Tuning a minibinder against an Embleya HPP family protein

The starting design is a 63-residue, three-helix minibinder that rests its first and third helices against an HPP family protein from Embleya.

Target sequence: MRTSSGSTPGNGSATTHASASVVERSVADVMSTALLTVAGDESLLMAWELIQRTGFHHLPVVDEDGRCLGLLERSELAVACALPAISLAERYVGDLLPGGAQPHVPVSARLAEVADVMSEHAVDALAVTDDNDAMVGLVTARDLVSALAGRKPPHGPTDHGPVLFRLEPVLPPARHT

Starting binder: SAMLTILKIALRFARKNGSIPGIRILERLIRRLVDEGAEDIVPTEEDIREFKQFAEIHKNQID

Here is the predicted structure of the unmutated complex.
């Protein structure tokens, strides 16, 4: 009965690594592509409002070419935004970034490389970049946990790739207050 | 091993979030991997269930 369906050649090479080991999964399969990003010259006030309304844990800061200048954690932004609102409008997101190159991985990376870079730099999130160093996704320790659990890749609200690269009316406007 | 590194990153995440179930499952898997000298782990049905619970807590984070 099963002889006609080719069950004997169960060692087909096309699917072996994808089903057998999480370490060989592509970062592209697990990363978040529905991104909210801001430019470095965005005000702290606006960035804080975005984080508060969306619940994001990370806010990627990108330049005009889409290169990741850094990732701000919600906690870092909350500490910086303990100041009065008028002071927040006079400060920029870029002012919070550390200098220097930030760790990232290419979109061709496997989860083994992602984990190595996270460990080496003691971070729990990395920008995923294309061949021009433009940010195309974000991979986090949570994504590694999901991959270990055998979950399908997180698709976010859309699978077209990054949804937005800068602050435009992406807020869930809900007629905000 | 790459799997060990991935498990350690996941354990750090579980500790940062104060997830006792996550810490418990990940320490168990790391110990098994090290004790067996294996390059990979095949999770049991219970492991998968525990990971799914842990992952569900954070599934709505968008980064």

Binder helix 1 lays I6, I9 and F13 along a largely nonpolar surface that includes target V23, A115, M118, A141 and L148. Helix 3 covers target V145, L148 and A149, and the binder's tail reaches target F56 and H57. Every structure and binding outcome here comes from computation, and none from measurement. Each mutant is built on, and compared with, the best design so far, called the incumbent.

1. Q: Can the R12Y mutant out-bind the starting design? A: No, its predicted binding falls far short. In helix 1, R12 lies against target A122 and hydrogen-bonds to the backbone of target V123. With tyrosine, the binder cannot be placed reliably, so there are no new contacts to interpret. A stiff ring is probably a poor replacement for arginine's flexible reach and charged tip.

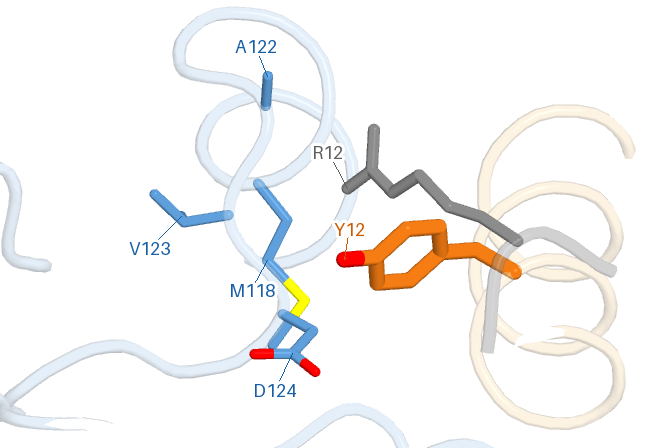
R12Y beside target M118, A122, V123 and D124, with the old side chain gray, the new one orange and target residues blue. Throughout, dashed lines are the polar contacts of just the one model drawn; some don't hold up in repeat predictions, and the text doesn't count them.

2. Q: Would you expect K52E/K59D to help the binder engage the target? A: No, modelled engagement is about the same. Both helix 3 lysines only graze the target. E52 makes no lasting contact, while D59 forms salt bridges with target R142 and R151. Exposed charge pairs may gain little over contact with water, or the two substitutions may offset each other.

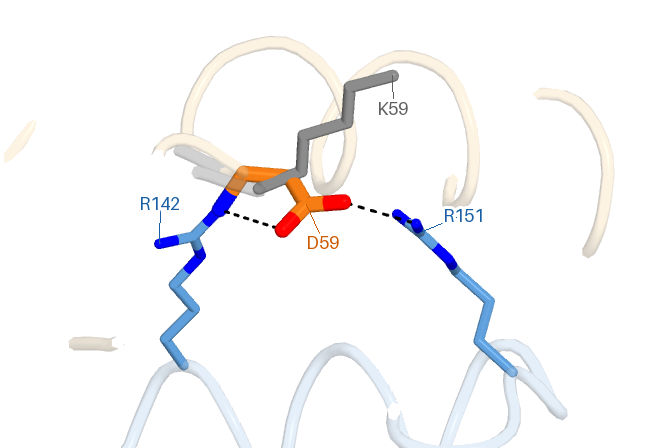
K59D with target R142 and R151.

3. Q: Is binding diminished in the F51L mutant? A: No, it is predicted to be enhanced. In helix 3, leucine covers target L148 and A149 just as phenylalanine does, and binder R12 gains a salt bridge with target D124. The smaller side chain may settle more comfortably against this helical surface. F51L is carried forward in the new incumbent.

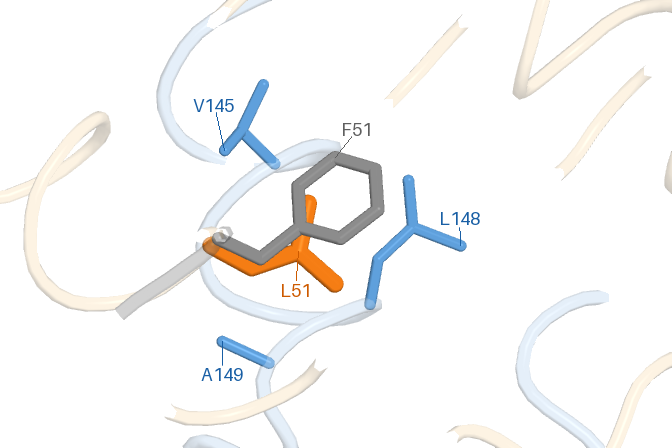
F51L with target V145, L148 and A149.

4. Q: Can F13S out-bind the incumbent? A: No, computed binding is far weaker. The helix 1 phenylalanine presses against target A141 and R142, whereas serine only brushes target D124 and A141. Binder H58 gains contact with target R142, but binder R12 loses its salt bridge. Serine seems too small and polar to replace the ring.

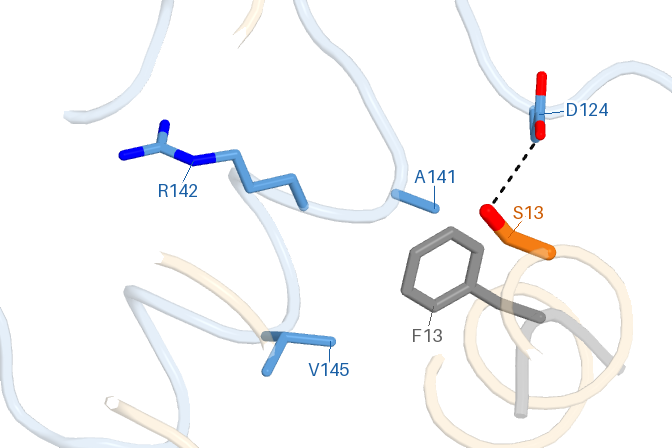
F13S with target D124, A141, R142 and V145.

5. Q: Should E56I help the binder engage? A: No, predicted engagement hardly changes. Although this helix 3 glutamate pairs with target R151 in the starting design, it has no stable partner in the incumbent. Isoleucine finds none either, so its nonpolar surface presumably goes unused.

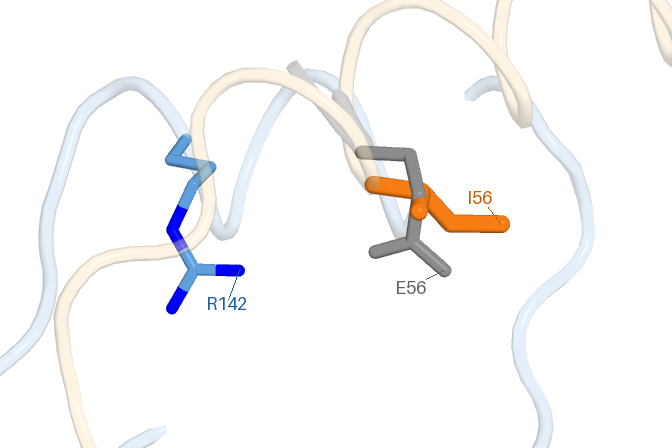
E56I with target R142.

6. Q: Does K59Y diminish binding? A: No, modelled binding is undiminished, though no better. The helix 3 lysine skims target R142, and tyrosine skims both R142 and R151. Aromatic rings can stack against arginine, but these contacts appear too glancing to matter.

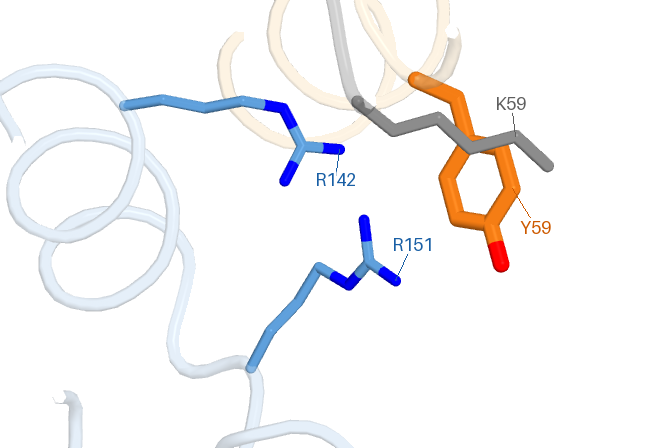
K59Y with target R142 and R151.

7. Q: Can the A2V mutant beat the incumbent? A: No, it is expected to bind less well. Near the start of helix 1, both side chains meet target V23 and A112, but with valine the binder shifts. Its I6 trades target L111 for L144, its I48 and L51 gain target A149 and V145 respectively, and its R12 loses the bridge to target D124. The branched side chain may be too bulky for the original seating.

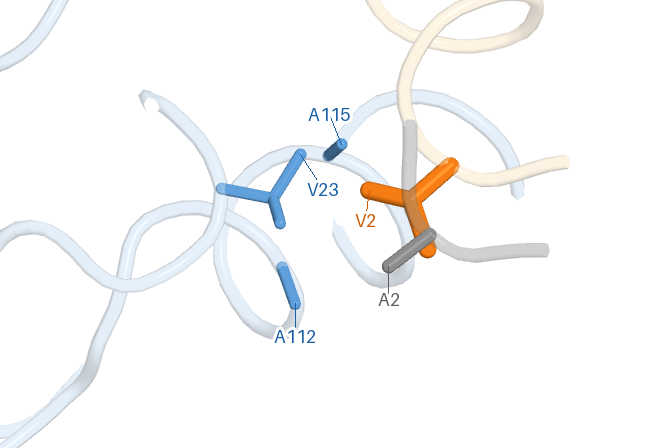
A2V with target V23, A112 and A115.

8. Q: Would you expect I9F to aid engagement? A: No, it is predicted to hinder it severely. Phenylalanine keeps isoleucine's contacts with target A115, M118, A141 and L144 but drops S119. Further along helix 1, binder T5 and I6 lose target A115, and target A112 meets binder I6 instead of A2. The large ring plausibly props the helix out of position.

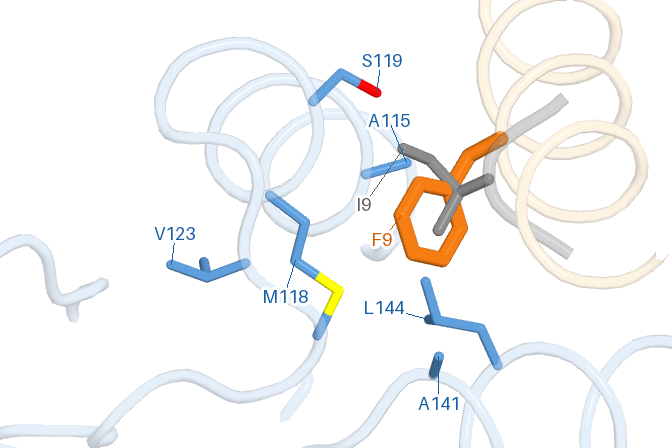
I9F with target A115, M118, S119, V123, A141 and L144.

9. Q: Is binding diminished in the D63Q mutant? A: No, computed binding improves. At the binder's tip, aspartate rests only on target F56. Glutamine lies against target L35, F56 and L138 and hydrogen-bonds to the backbone of target L36 and H58, while its own backbone pairs with that of target H57 and H58. Longer and neutral, it can donate hydrogen bonds as well as accept them, which likely suits these strands. D63Q joins F51L in the incumbent.

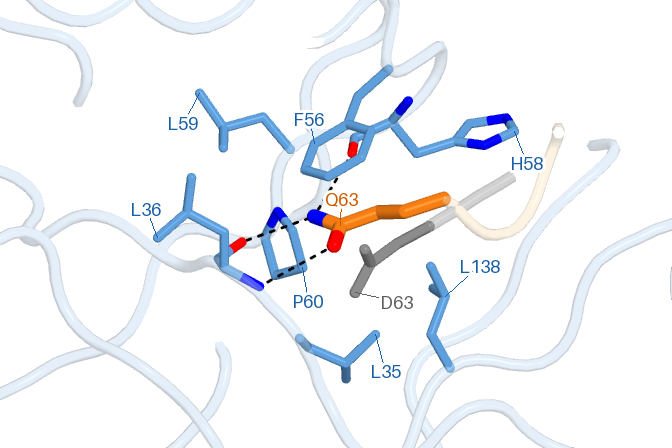
D63Q with target L35, L36, F56, H58 and L138.

10. Q: Can Q53E out-bind this incumbent? A: No, the prediction is a tie. Neither glutamine nor glutamate keeps hold of the target from this helix 3 position, so the added charge apparently has little to act on.

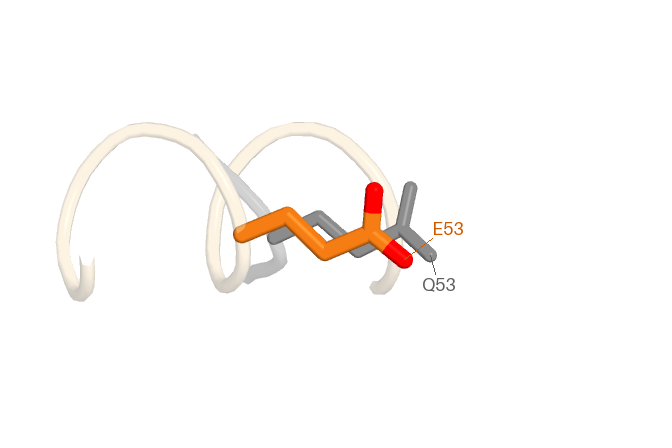
Q53E, with no target residue close enough to draw.

11. Q: Is H58N likely to help the binder engage? A: No, modelled engagement seems unaffected. Binder H58, in helix 3, hydrogen-bonds to target R142 through its backbone, and asparagine does the same. That may explain why the ring is dispensable.

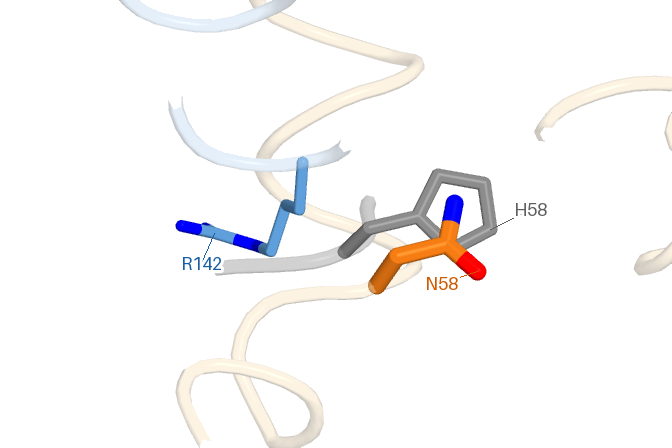
Binder H58N with target R142.

12. Q: Does binding suffer with D40Q? A: No, it is predicted to stay about level. The loop aspartate hydrogen-bonds to target S21, while glutamine merely brushes target S21 and V23. Binder M3 also loses target L148, and binder F13 loses target V145. The contacts do not explain why these losses are tolerated.

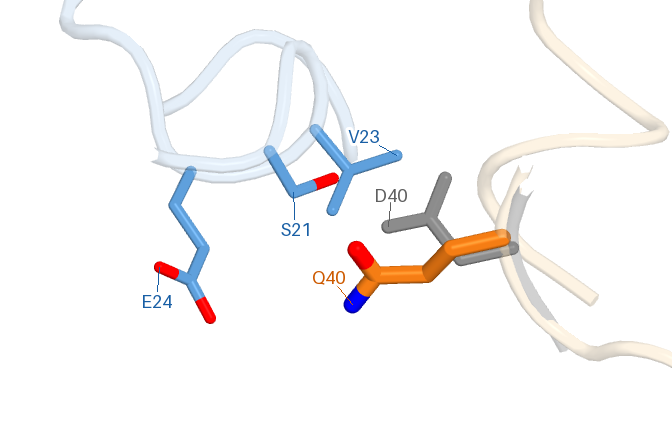
D40Q with target S21, V23 and E24.

13. Q: Can L51V/Q61R out-bind the incumbent? A: No, its computed binding falls short. In helix 3, valine retains leucine's contacts with target L148 and A149. Position 61 leaves target H57 to lie against R142 and form a salt bridge with D143. Meanwhile, binder M3 trades target L148 for V22, and binder Q63 loses target L138. Valine may fill its space less well, or arginine may disturb the tail, but neither is tested alone.

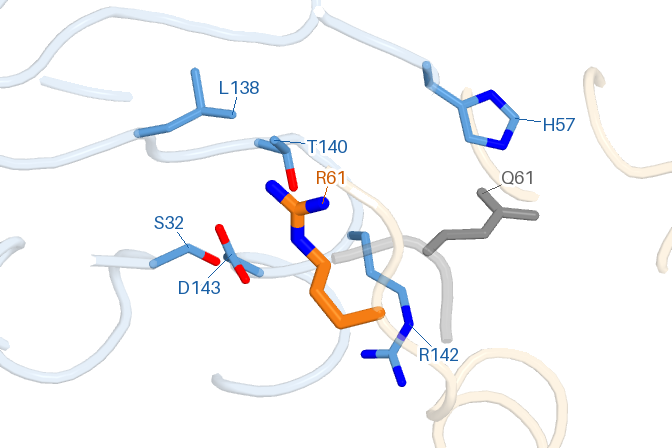
Q61R with target H57, L138, R142 and D143.

14. Q: Would you expect I9V/I62S to help engagement? A: Yes, the prediction is that it helps. In helix 1, valine keeps target A115, M118 and L144 and exchanges A141 for S119. At the end of helix 3, serine preserves isoleucine's backbone hydrogen bond to target S32 and adds hydrogen bonds to target R142 and D143. Binder A55 gains target S146, and binder Q61 gains target T140 and R142. A small hydroxyl plausibly suits this charged patch, though the credit cannot be divided between the substitutions. Both enter the incumbent.

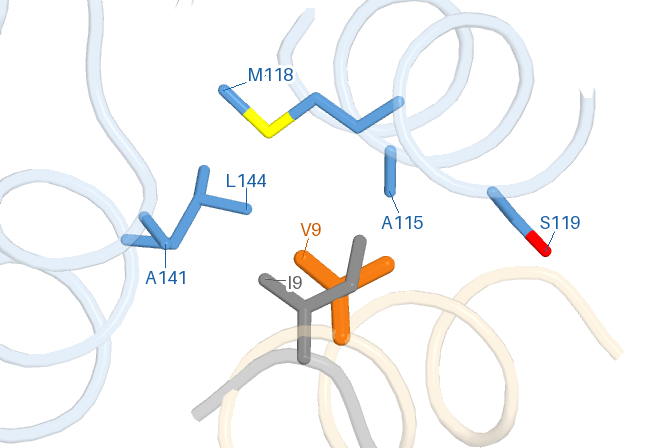
I9V with target A115, M118, S119, A141 and L144.

15. Q: Is binding diminished in the F54K/K59D mutant? A: Yes, predicted binding drops sharply. In helix 3, F54 covers target V145, whereas lysine finds no steady partner. Position 59 only grazes target R142 either way. Binder A2, M3 and A55 lose contacts, while I6, K16 and Q63 gain some, including a salt bridge from K16 to target E73. Since K59D is tolerated alongside K52E, losing the nonpolar ring is the likelier cause, although no mutant isolates it.

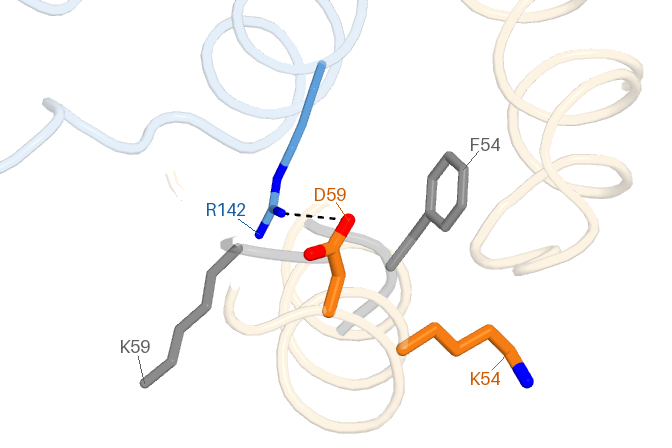
F54K/K59D with target R142, the old binder laid onto the new pose.

16. Q: Can E36A out-bind the incumbent? A: No, the two tie in modelled binding. This position lies in helix 2, where neither side chain has a lasting contact with the target. Alanine generally favors helices, but that brings no evident benefit here.

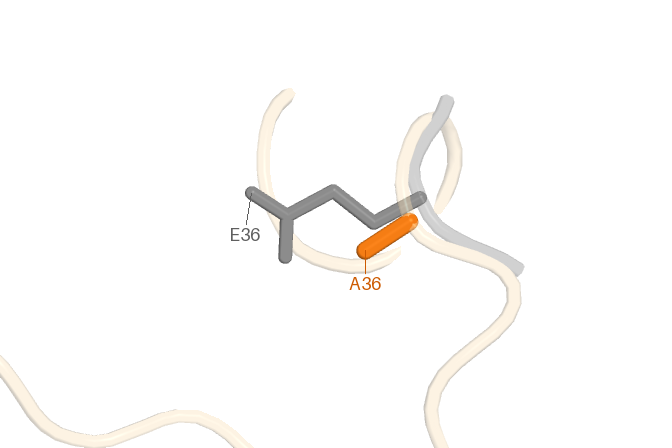
E36A, with no target residue near enough to show.

The best design overall is I9V/F51L/I62S/D63Q. It is predicted to bind far better than the starting design, and its interface is modelled with confidence.

Final binder: SAMLTILKVALRFARKNGSIPGIRILERLIRRLVDEGAEDIVPTEEDIRELKQFAEIHKNQSQ

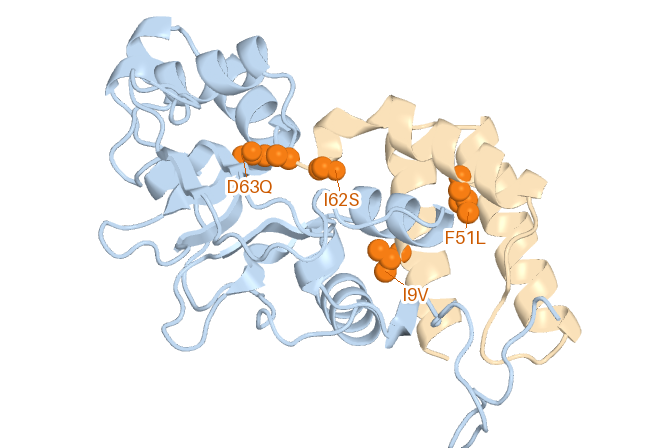
The whole final complex, with the target pale blue, the binder pale orange and the side chains that differ from the start as orange spheres.

Along binder helix 1, the predictions favor nonpolar side chains of well-matched size: alanine at 2 against target V23 and A112, a compact aliphatic residue at 9 against target A115, M118 and L144, and phenylalanine at 13 over target A141 and R142. Binder M3, I6 and L7 complete that face but are not varied. At its edge, arginine at 12 reaches the target's backbone and D124.

In helix 3 and the tail, they favor leucine at 51 on target L148 and A149, probably a large nonpolar residue at 54 over target V145, and glutamine at 63 for bonding to the target's backbone. Serine at 62, beside target R142 and D143, is favored at least in company with V9. The substitutions tried at binder positions 36, 40, 52, 53, 56, 58 and 59 offer no predicted gain, and a new salt bridge does not guarantee one. The predictions argue against extra bulk at 2 or 9, tyrosine at 12, and polar replacements for F13 or, most likely, F54.